Interviewer: The target is a metallo-beta-lactamase domain-containing protein from Porphyromonas.

Target sequence: MDSTYIHRPSFAAHRLIIGETSFSYPLLWLDTTSGCWELSSFSHESEAVVFLSGSLLLCPADLSPHLPADTQSVTLSEMQSRLHLLQTVPVHLYHFPTVSSLAHLLR

Starting nanobody, numbered sequentially along the chain: QVQLVESGGGLVQAGDSLTLSCAASGRTYSIFTSGWFRQHPGKEREFVASISRLSGRTYYADSVKGRFTISRDDVKNMVYLQMNSLKPEDTAVYYCAAWRGLIYSDRAEEYNYWGQGTQVTVSS

Backbone model:
């Protein structure tokens, strides 16, 4: 009975922001074993991927989301390291469709 | 809980250098921004410098840019403030501060944890 395991926690977007750093065209998914977000480059659509125009932001769950004024672009491996370090605490994933929009909590 | 303890303050001459240290203990894994504030006699605390644990980016008040350097040692849970070319107007109590935020803030009210302060006195 695997119908409940249809995986919707895969998100792609133009940008992932963590703190004051960014990574272009992220693919994020929630690893159900660890309960942690994982990151790769978005290369093509699949049936489980939702592409969201704009920015994804990860931040500690108890803080309000805030887009920084600018970001420093980093490599995939650098952002993966920051993602894993950030997840020593509970996090929320937000979507900002535009820089001026309200944050939409995804998870 | 996080406890912060500053050290390295003292009396120095104008033009001297001094290094302040801040040791963090407790639940330090939840701290992503560390900084230094200072309080001149009879005034409010003012921002000096901050550093991001995730990116290593640093920020400085205009009055200290080029003279002060903030750094961190994540393994030892230490934050440092290297102060060069000290001036009498740098005389203040220096406070280590930390919070869980991921982005820069120069506002003292954003910081959740504070040390007891260390006096720096720069004589002319």
């Amino acid at each position: 009975m695997d119908s409940t395991y249809i995986h919707r926690p895969s998100f792609a977007a133009h940008r992932l922001i963590i703190g004051e750093t960014s990574f272009s065209y992220p693919l994020l998914w929630l690893d159900t074993t660890s309960g942690c977000w994982e990151l790769s480059s978005f290369s093509h659509e699949s049936e489980a991927v939702v592409f969201l125009s704009g920015s994804l932001l990860l931040c500690p769950a108890d803080l309000s989301p805030h887009l920084p004024a600018d970001t420093q672009s980093v490599t995939l491996s650098e952002m993966q390291s920051r993602l894993h370090l950030l997840q020593t605490v509970p996090v929320h994933l937000y979507h900002f469709p535009t820089v001026s929009s309200l944050a939409h909590l995804l998870r | 809980q996080v406890q912060l303890v500053e050290s390295g303050g003292g009396l120095v001459q104008a033009g001297d250098s001094l290094t302040l240290s801040c040791a963090a203990s407790g639940r330090t894994y939840s701290i992503f921004t560390s900084g230094w504030f200072r309080q001149h006699p009879g005034k409010e605390r003012e921002f000096v410098a901050s550093i991001s644990r995730l990116s290593g980016r640093t920020y400085y008040a205009d009055s200290v840019k080029g003279r002060f350097t903030i750094s961190r040692d994540d393994v030892k849970n230490m934050v440092y403030l290297q102060m060069n070319s000290l001036k009498p107007e740098d005389t203040a109590v220096y406070y280590c501060a930390a919070w869980r935020g991921l982005i820069y803030s120069d506002r003292a009210e954003e910081y959740n944890y504070w040390g007891q302060g260390t006096q720096v006195t720069v004589s002319s």

Designer: All structures and binding effects here are computed rather than measured.

Interviewer: The first variant is L102V+N112D, in the nanobody's CDR3. What do the original residues touch?

Designer: L102 rests against the target's G19, C59, P60 and L86, while N112 has no consistent contact. The pair is predicted to strengthen binding and becomes the parent sequence. V102 keeps only G19 and P60, D112 makes no lasting contact, and the binder's I103 loses target H66. Leucine's extra reach seems dispensable, but the contacts don't explain the gain, and neither change can be credited alone.

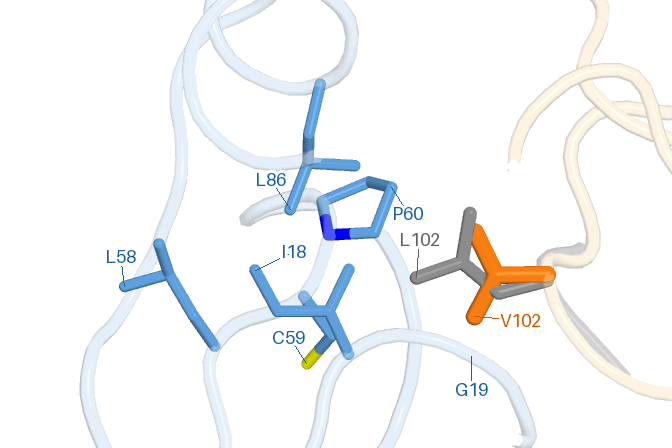
L102V near target G19, C59, P60 and L86, with the old side chain gray, the new one orange and target residues blue. Each close-up shows one of several predicted models, with close polar atoms joined by dashes; some don't hold up in repeat predictions, and the text doesn't count them.

Interviewer: What about Y104S, also in CDR3?

Designer: Y104 hydrogen-bonds to target E20 through its backbone. Predicted binding is about the same, so the parent sequence stays. Serine keeps that bond, which suggests the ring contributes little.

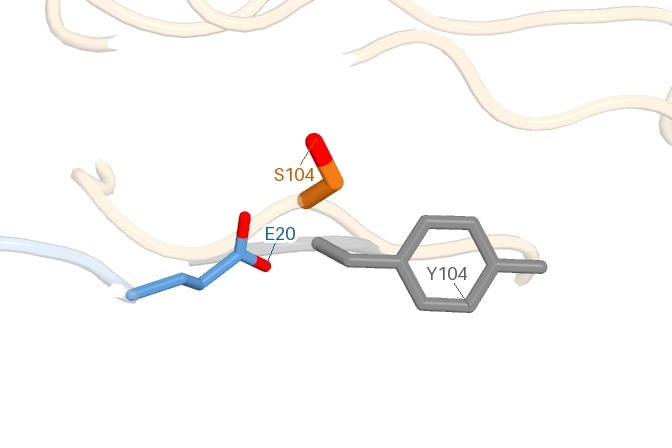
Y104S beside target E20.

Interviewer: And T33I+R57I?

Designer: T33, in CDR1, has no regular target contact, and R57, in CDR2, only grazes target E20 in the parent sequence. Together they are predicted to strengthen binding, and both carry forward. I33 makes no stable contact, but I57 lies against target Q72. Elsewhere, the binder's Y59 and I103 gain packing on target E20 and P68 respectively, while its R100 loses packing on L63. A compact hydrophobic residue at 57 may help the loops settle, though its effect isn't separated from that of T33I.

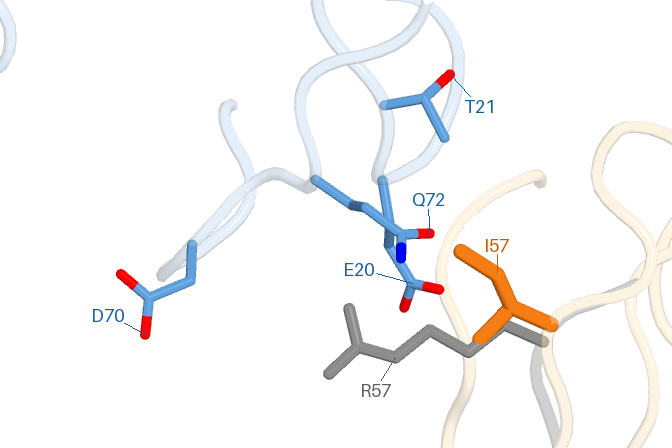
R57I with target E20, T21, D70 and Q72.

Interviewer: How does R53K+S55N fare in CDR2?

Designer: R53 leans on L85 in a target helix, and the backbone of S55 hydrogen-bonds to target R82. This variant is predicted to weaken binding sharply and is dropped. No reliable bound arrangement emerges. Both changes look mild, so the fit against this helix may be tight, but either could be responsible.

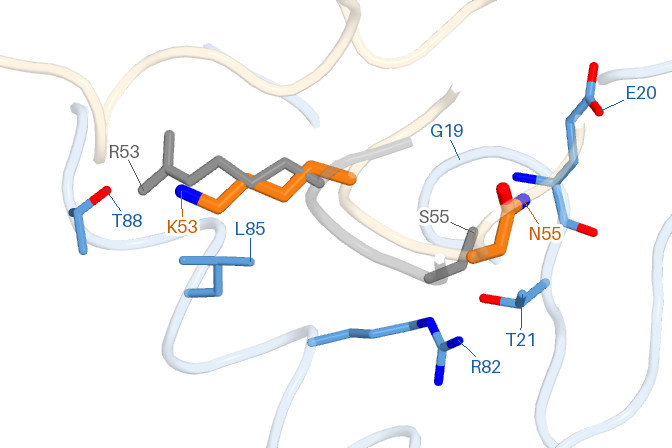
R53K+S55N near target T21, R82 and L85.

Interviewer: What happens with I103R in CDR3?

Designer: I103 nestles among target loop residues G19, E20, H66 and P68. The prediction is weaker binding, so isoleucine stays. Arginine retains only H66, and the binder's Y59 loses its hydrogen bond and packing with E20. A long, charged side chain probably fills this space less well than a branched hydrophobic one, despite the nearby acid.

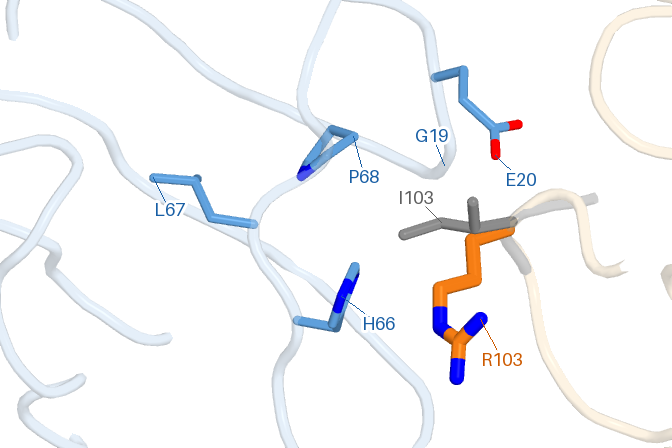
I103R among target G19, E20, H66 and P68.

Interviewer: And Y59R, in CDR2?

Designer: Y59 lies against target E20 and hydrogen-bonds to it. The change leaves predicted binding essentially level and isn't kept. Arginine forms a salt bridge with E20, apparently an even trade for tyrosine's contacts.

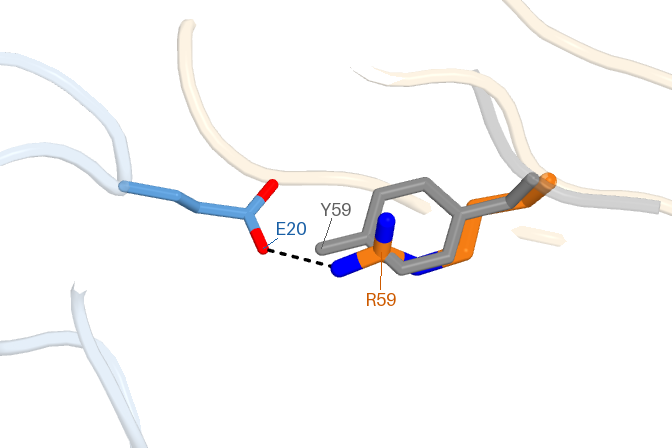
Y59R beside target E20.

Interviewer: What does F32S do in CDR1?

Designer: F32 sits against the target's P60, L86 and V89. Serine is predicted to weaken binding greatly, so phenylalanine remains. The variant has no dependable placement on the target. Those partners form a hydrophobic patch, which a small polar side chain would presumably leave uncovered.

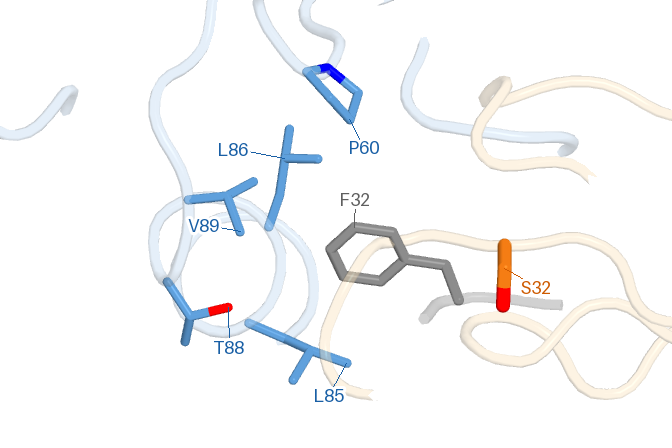
F32S facing target P60, L86 and V89.

Interviewer: How about S55Y on its own?

Designer: S55 makes that CDR2 backbone hydrogen bond to target R82. Predicted binding weakens severely, and the change is discarded. The complex can't be modelled with confidence. Although the bond uses the backbone, a bulky ring may crowd the helix and prevent the close approach it needs.

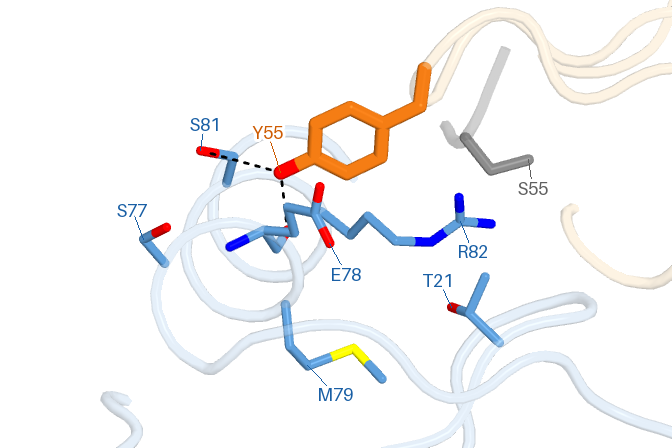
S55Y near target T21, E78, S81 and R82.

Interviewer: What comes of W99S, in CDR3?

Designer: W99 has no persistent contact with the target. Replacing it is predicted to strengthen binding, and S99 joins the parent sequence. Serine has no such contact either, so the interface offers no direct explanation. Removing the large ring might let CDR3 adopt a more suitable shape.

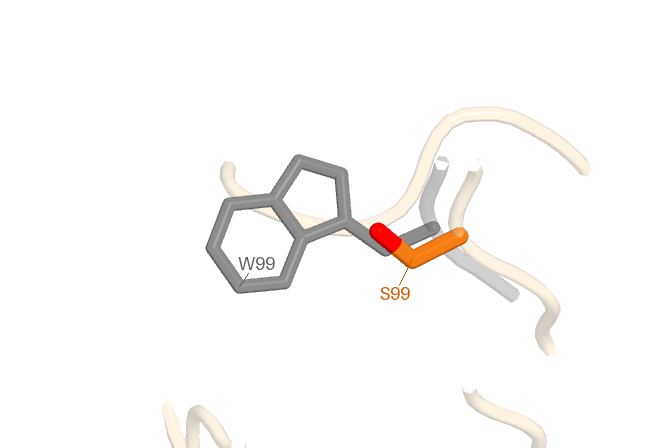
W99S, with no target residue close enough to be drawn.

Interviewer: And V102L, which restores the starting residue?

Designer: V102 touches target G19 and P60. The swap makes no appreciable difference to predicted binding, and valine stays. Leucine regains C59 and L86, so more contact needn't mean a better design. This also cautions against crediting valine for the first variant's gain, though the surrounding sequence now differs.

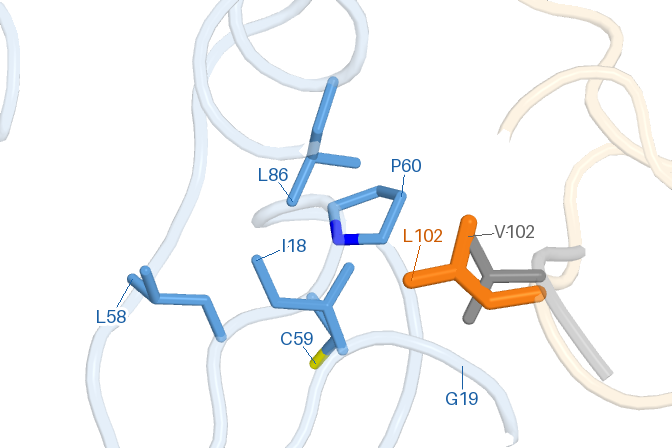
V102L near target G19, C59, P60 and L86.

Interviewer: What about R100L in CDR3?

Designer: R100 forms a salt bridge with D62 in a target loop. Leucine is predicted to weaken binding drastically and isn't adopted. No convincing bound structure results. Leucine cannot pair with the acid, so the change probably removes an anchor.

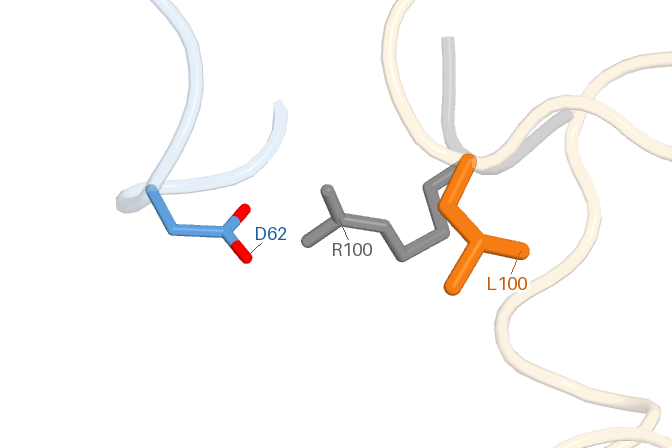
R100L near target D62, with the variant laid onto the earlier design's pose.

Interviewer: How does S30G+R100N turn out?

Designer: S30, in CDR1, just brushes target V89, while R100 pairs with target D62. Much weaker binding is predicted, and the parent sequence stands. The nanobody's position becomes uncertain. Asparagine is polar but short and uncharged, so the missing salt bridge is a likely cause, though glycine could also loosen CDR1.

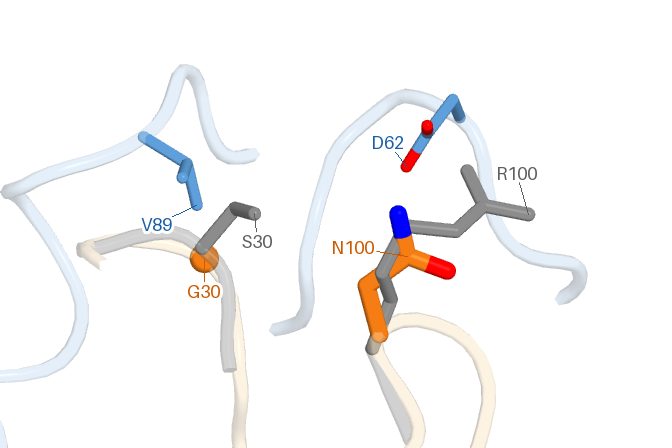
S30G+R100N near target V89 and D62, overlaid on the earlier design's pose.

Interviewer: And L54F+I57E, in CDR2?

Designer: L54 fits against target L85 and L86, and I57 now only skims target T21 and Q72. The pair is predicted to weaken binding substantially and is set aside. There is no trustworthy complex to inspect. Phenylalanine may be too large, or glutamate may be repelled by the target's nearby E20; the two can't be disentangled.

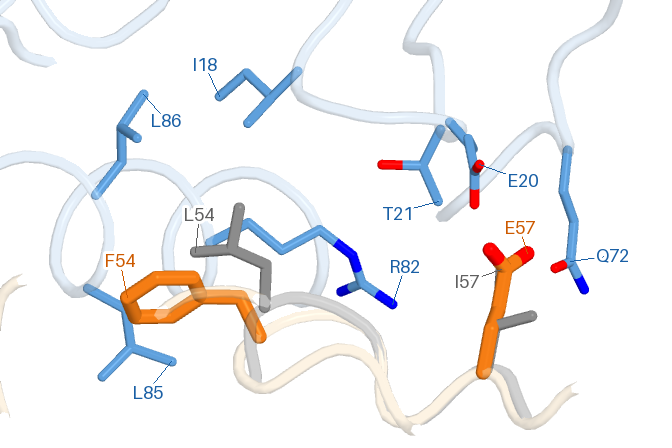
L54F+I57E near target E20, T21, Q72, L85 and L86, superimposed on the earlier design's pose.

Interviewer: What happens with S34T+I103R?

Designer: S34, beside CDR1's other changes so far, has no sustained target contact, while I103 currently touches target G19, E20 and P68. This variant is predicted to weaken binding, so neither change is kept. T34 makes no regular contact. R103 reaches G19, E20 and H66 but misses P68, as it does alone. Losing hydrophobic packing on that proline could explain both results, though S34T may contribute here.

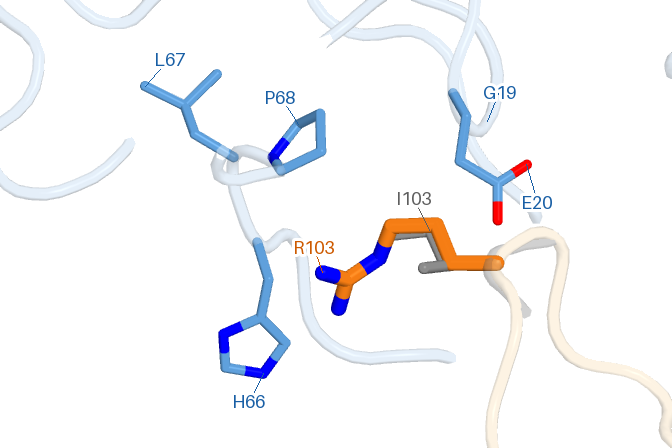
I103R with target G19, E20, H66 and P68.

Interviewer: What about R100Y?

Designer: Again, the original arginine pairs with target D62. With tyrosine, predicted binding falls steeply, so R100 remains. The modelling yields no credible placement. Tyrosine offers size and a hydrogen-bond donor, which suggests that those can't substitute for arginine's positive charge and flexible reach.

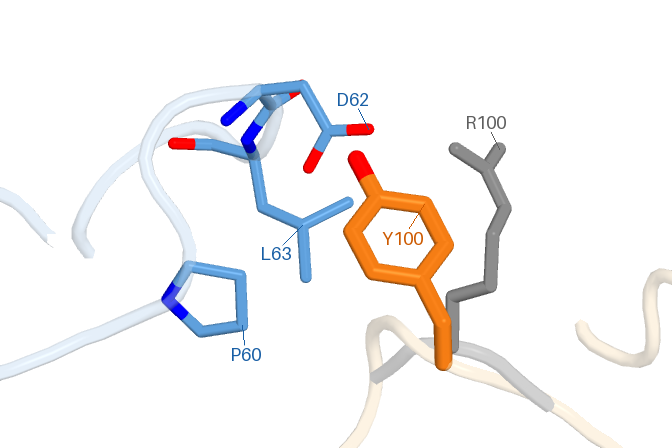
R100Y near target P60, D62 and L63, placed on the earlier design's pose.

Interviewer: How does Y29V+S55A fare?

Designer: Y29, in CDR1, rests on target V89 and makes a backbone hydrogen bond to T88. S55 now has only glancing contact with target T21 and R82. The changes are predicted to weaken binding markedly and aren't retained. The bound geometry is left in doubt. Valine may cover V89 poorly, or serine's hydroxyl may help shape CDR2.

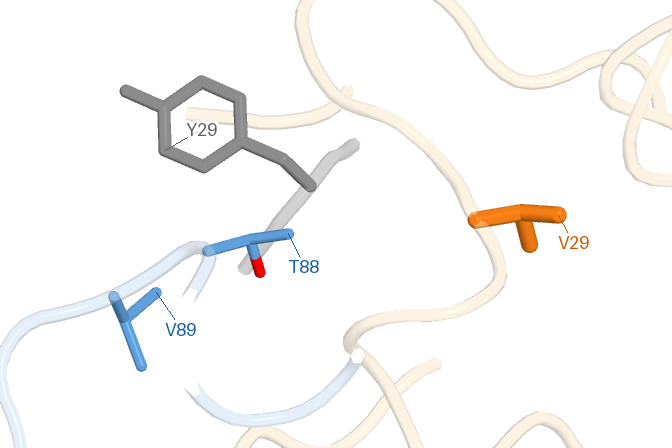
Y29V near target T88 and V89, with the variant laid onto the earlier design's pose.

Interviewer: And S55T+R100N?

Designer: S55 lightly touches target T21 and R82, and R100 holds target D62. Binding is predicted to be far weaker, leaving the parent sequence unchanged. Again, no clear complex emerges. Losing arginine's charge could be enough, so this says little about threonine itself.

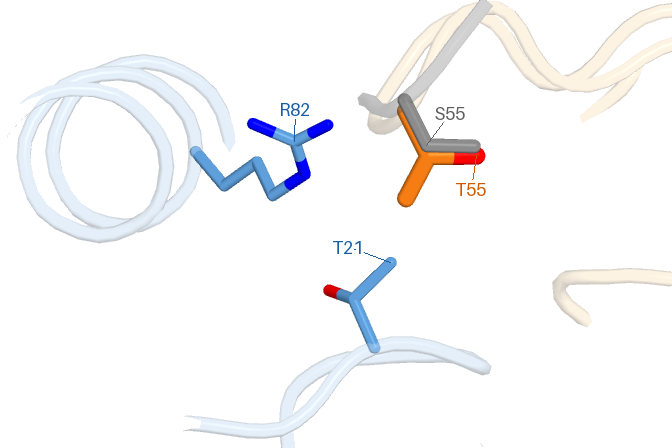
S55T near target T21 and R82, overlaid on the earlier design's pose.

Interviewer: Which design is best overall?

Designer: The one carrying T33I+R57I+W99S+L102V+N112D. It is predicted to bind far more strongly than the start, with moderate confidence in its modelled interface.

Final sequence: QVQLVESGGGLVQAGDSLTLSCAASGRTYSIFISGWFRQHPGKEREFVASISRLSGITYYADSVKGRFTISRDDVKNMVYLQMNSLKPEDTAVYYCAASRGVIYSDRAEEYDYWGQGTQVTVSS

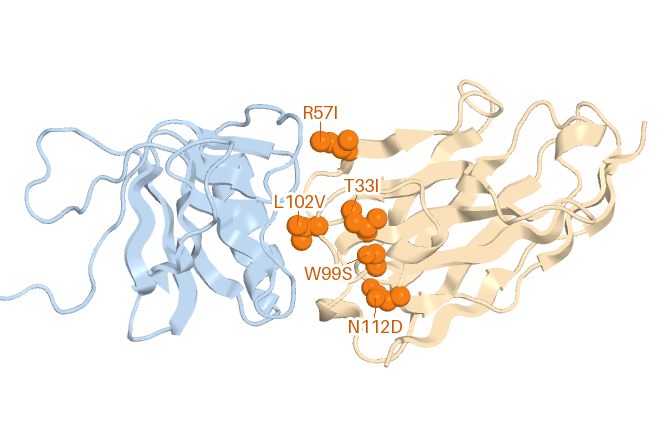
The whole final complex, with the target pale blue, the binder pale orange and side chains that differ from the start as orange spheres.

Interviewer: What does this target want from a binder?

Designer: The predictions favor hydrophobic cover for the target's P60, L85, L86 and V89, supplied by the binder's F32, L54 and Y29, with Y29's backbone also bonding to T88. The evidence is clearest for F32, since the other two change only in pairs. They also favor arginine at binder position 100, opposite target D62.

Around target G19, E20 and P68, the predicted preferences are valine or leucine at binder position 102, isoleucine at 103, and tyrosine or arginine at 59 to engage E20. Position 104 bonds through its backbone and accepts tyrosine or serine. Serine at 99 is favored over tryptophan despite making no steady contact.

The predictions argue against an uncharged residue at 100, arginine at 103, a small polar residue at 32 and bulk at 55. Serine is the safest choice at 55, as every variant replacing it is predicted to bind much more weakly, though only tyrosine appears as a lone change.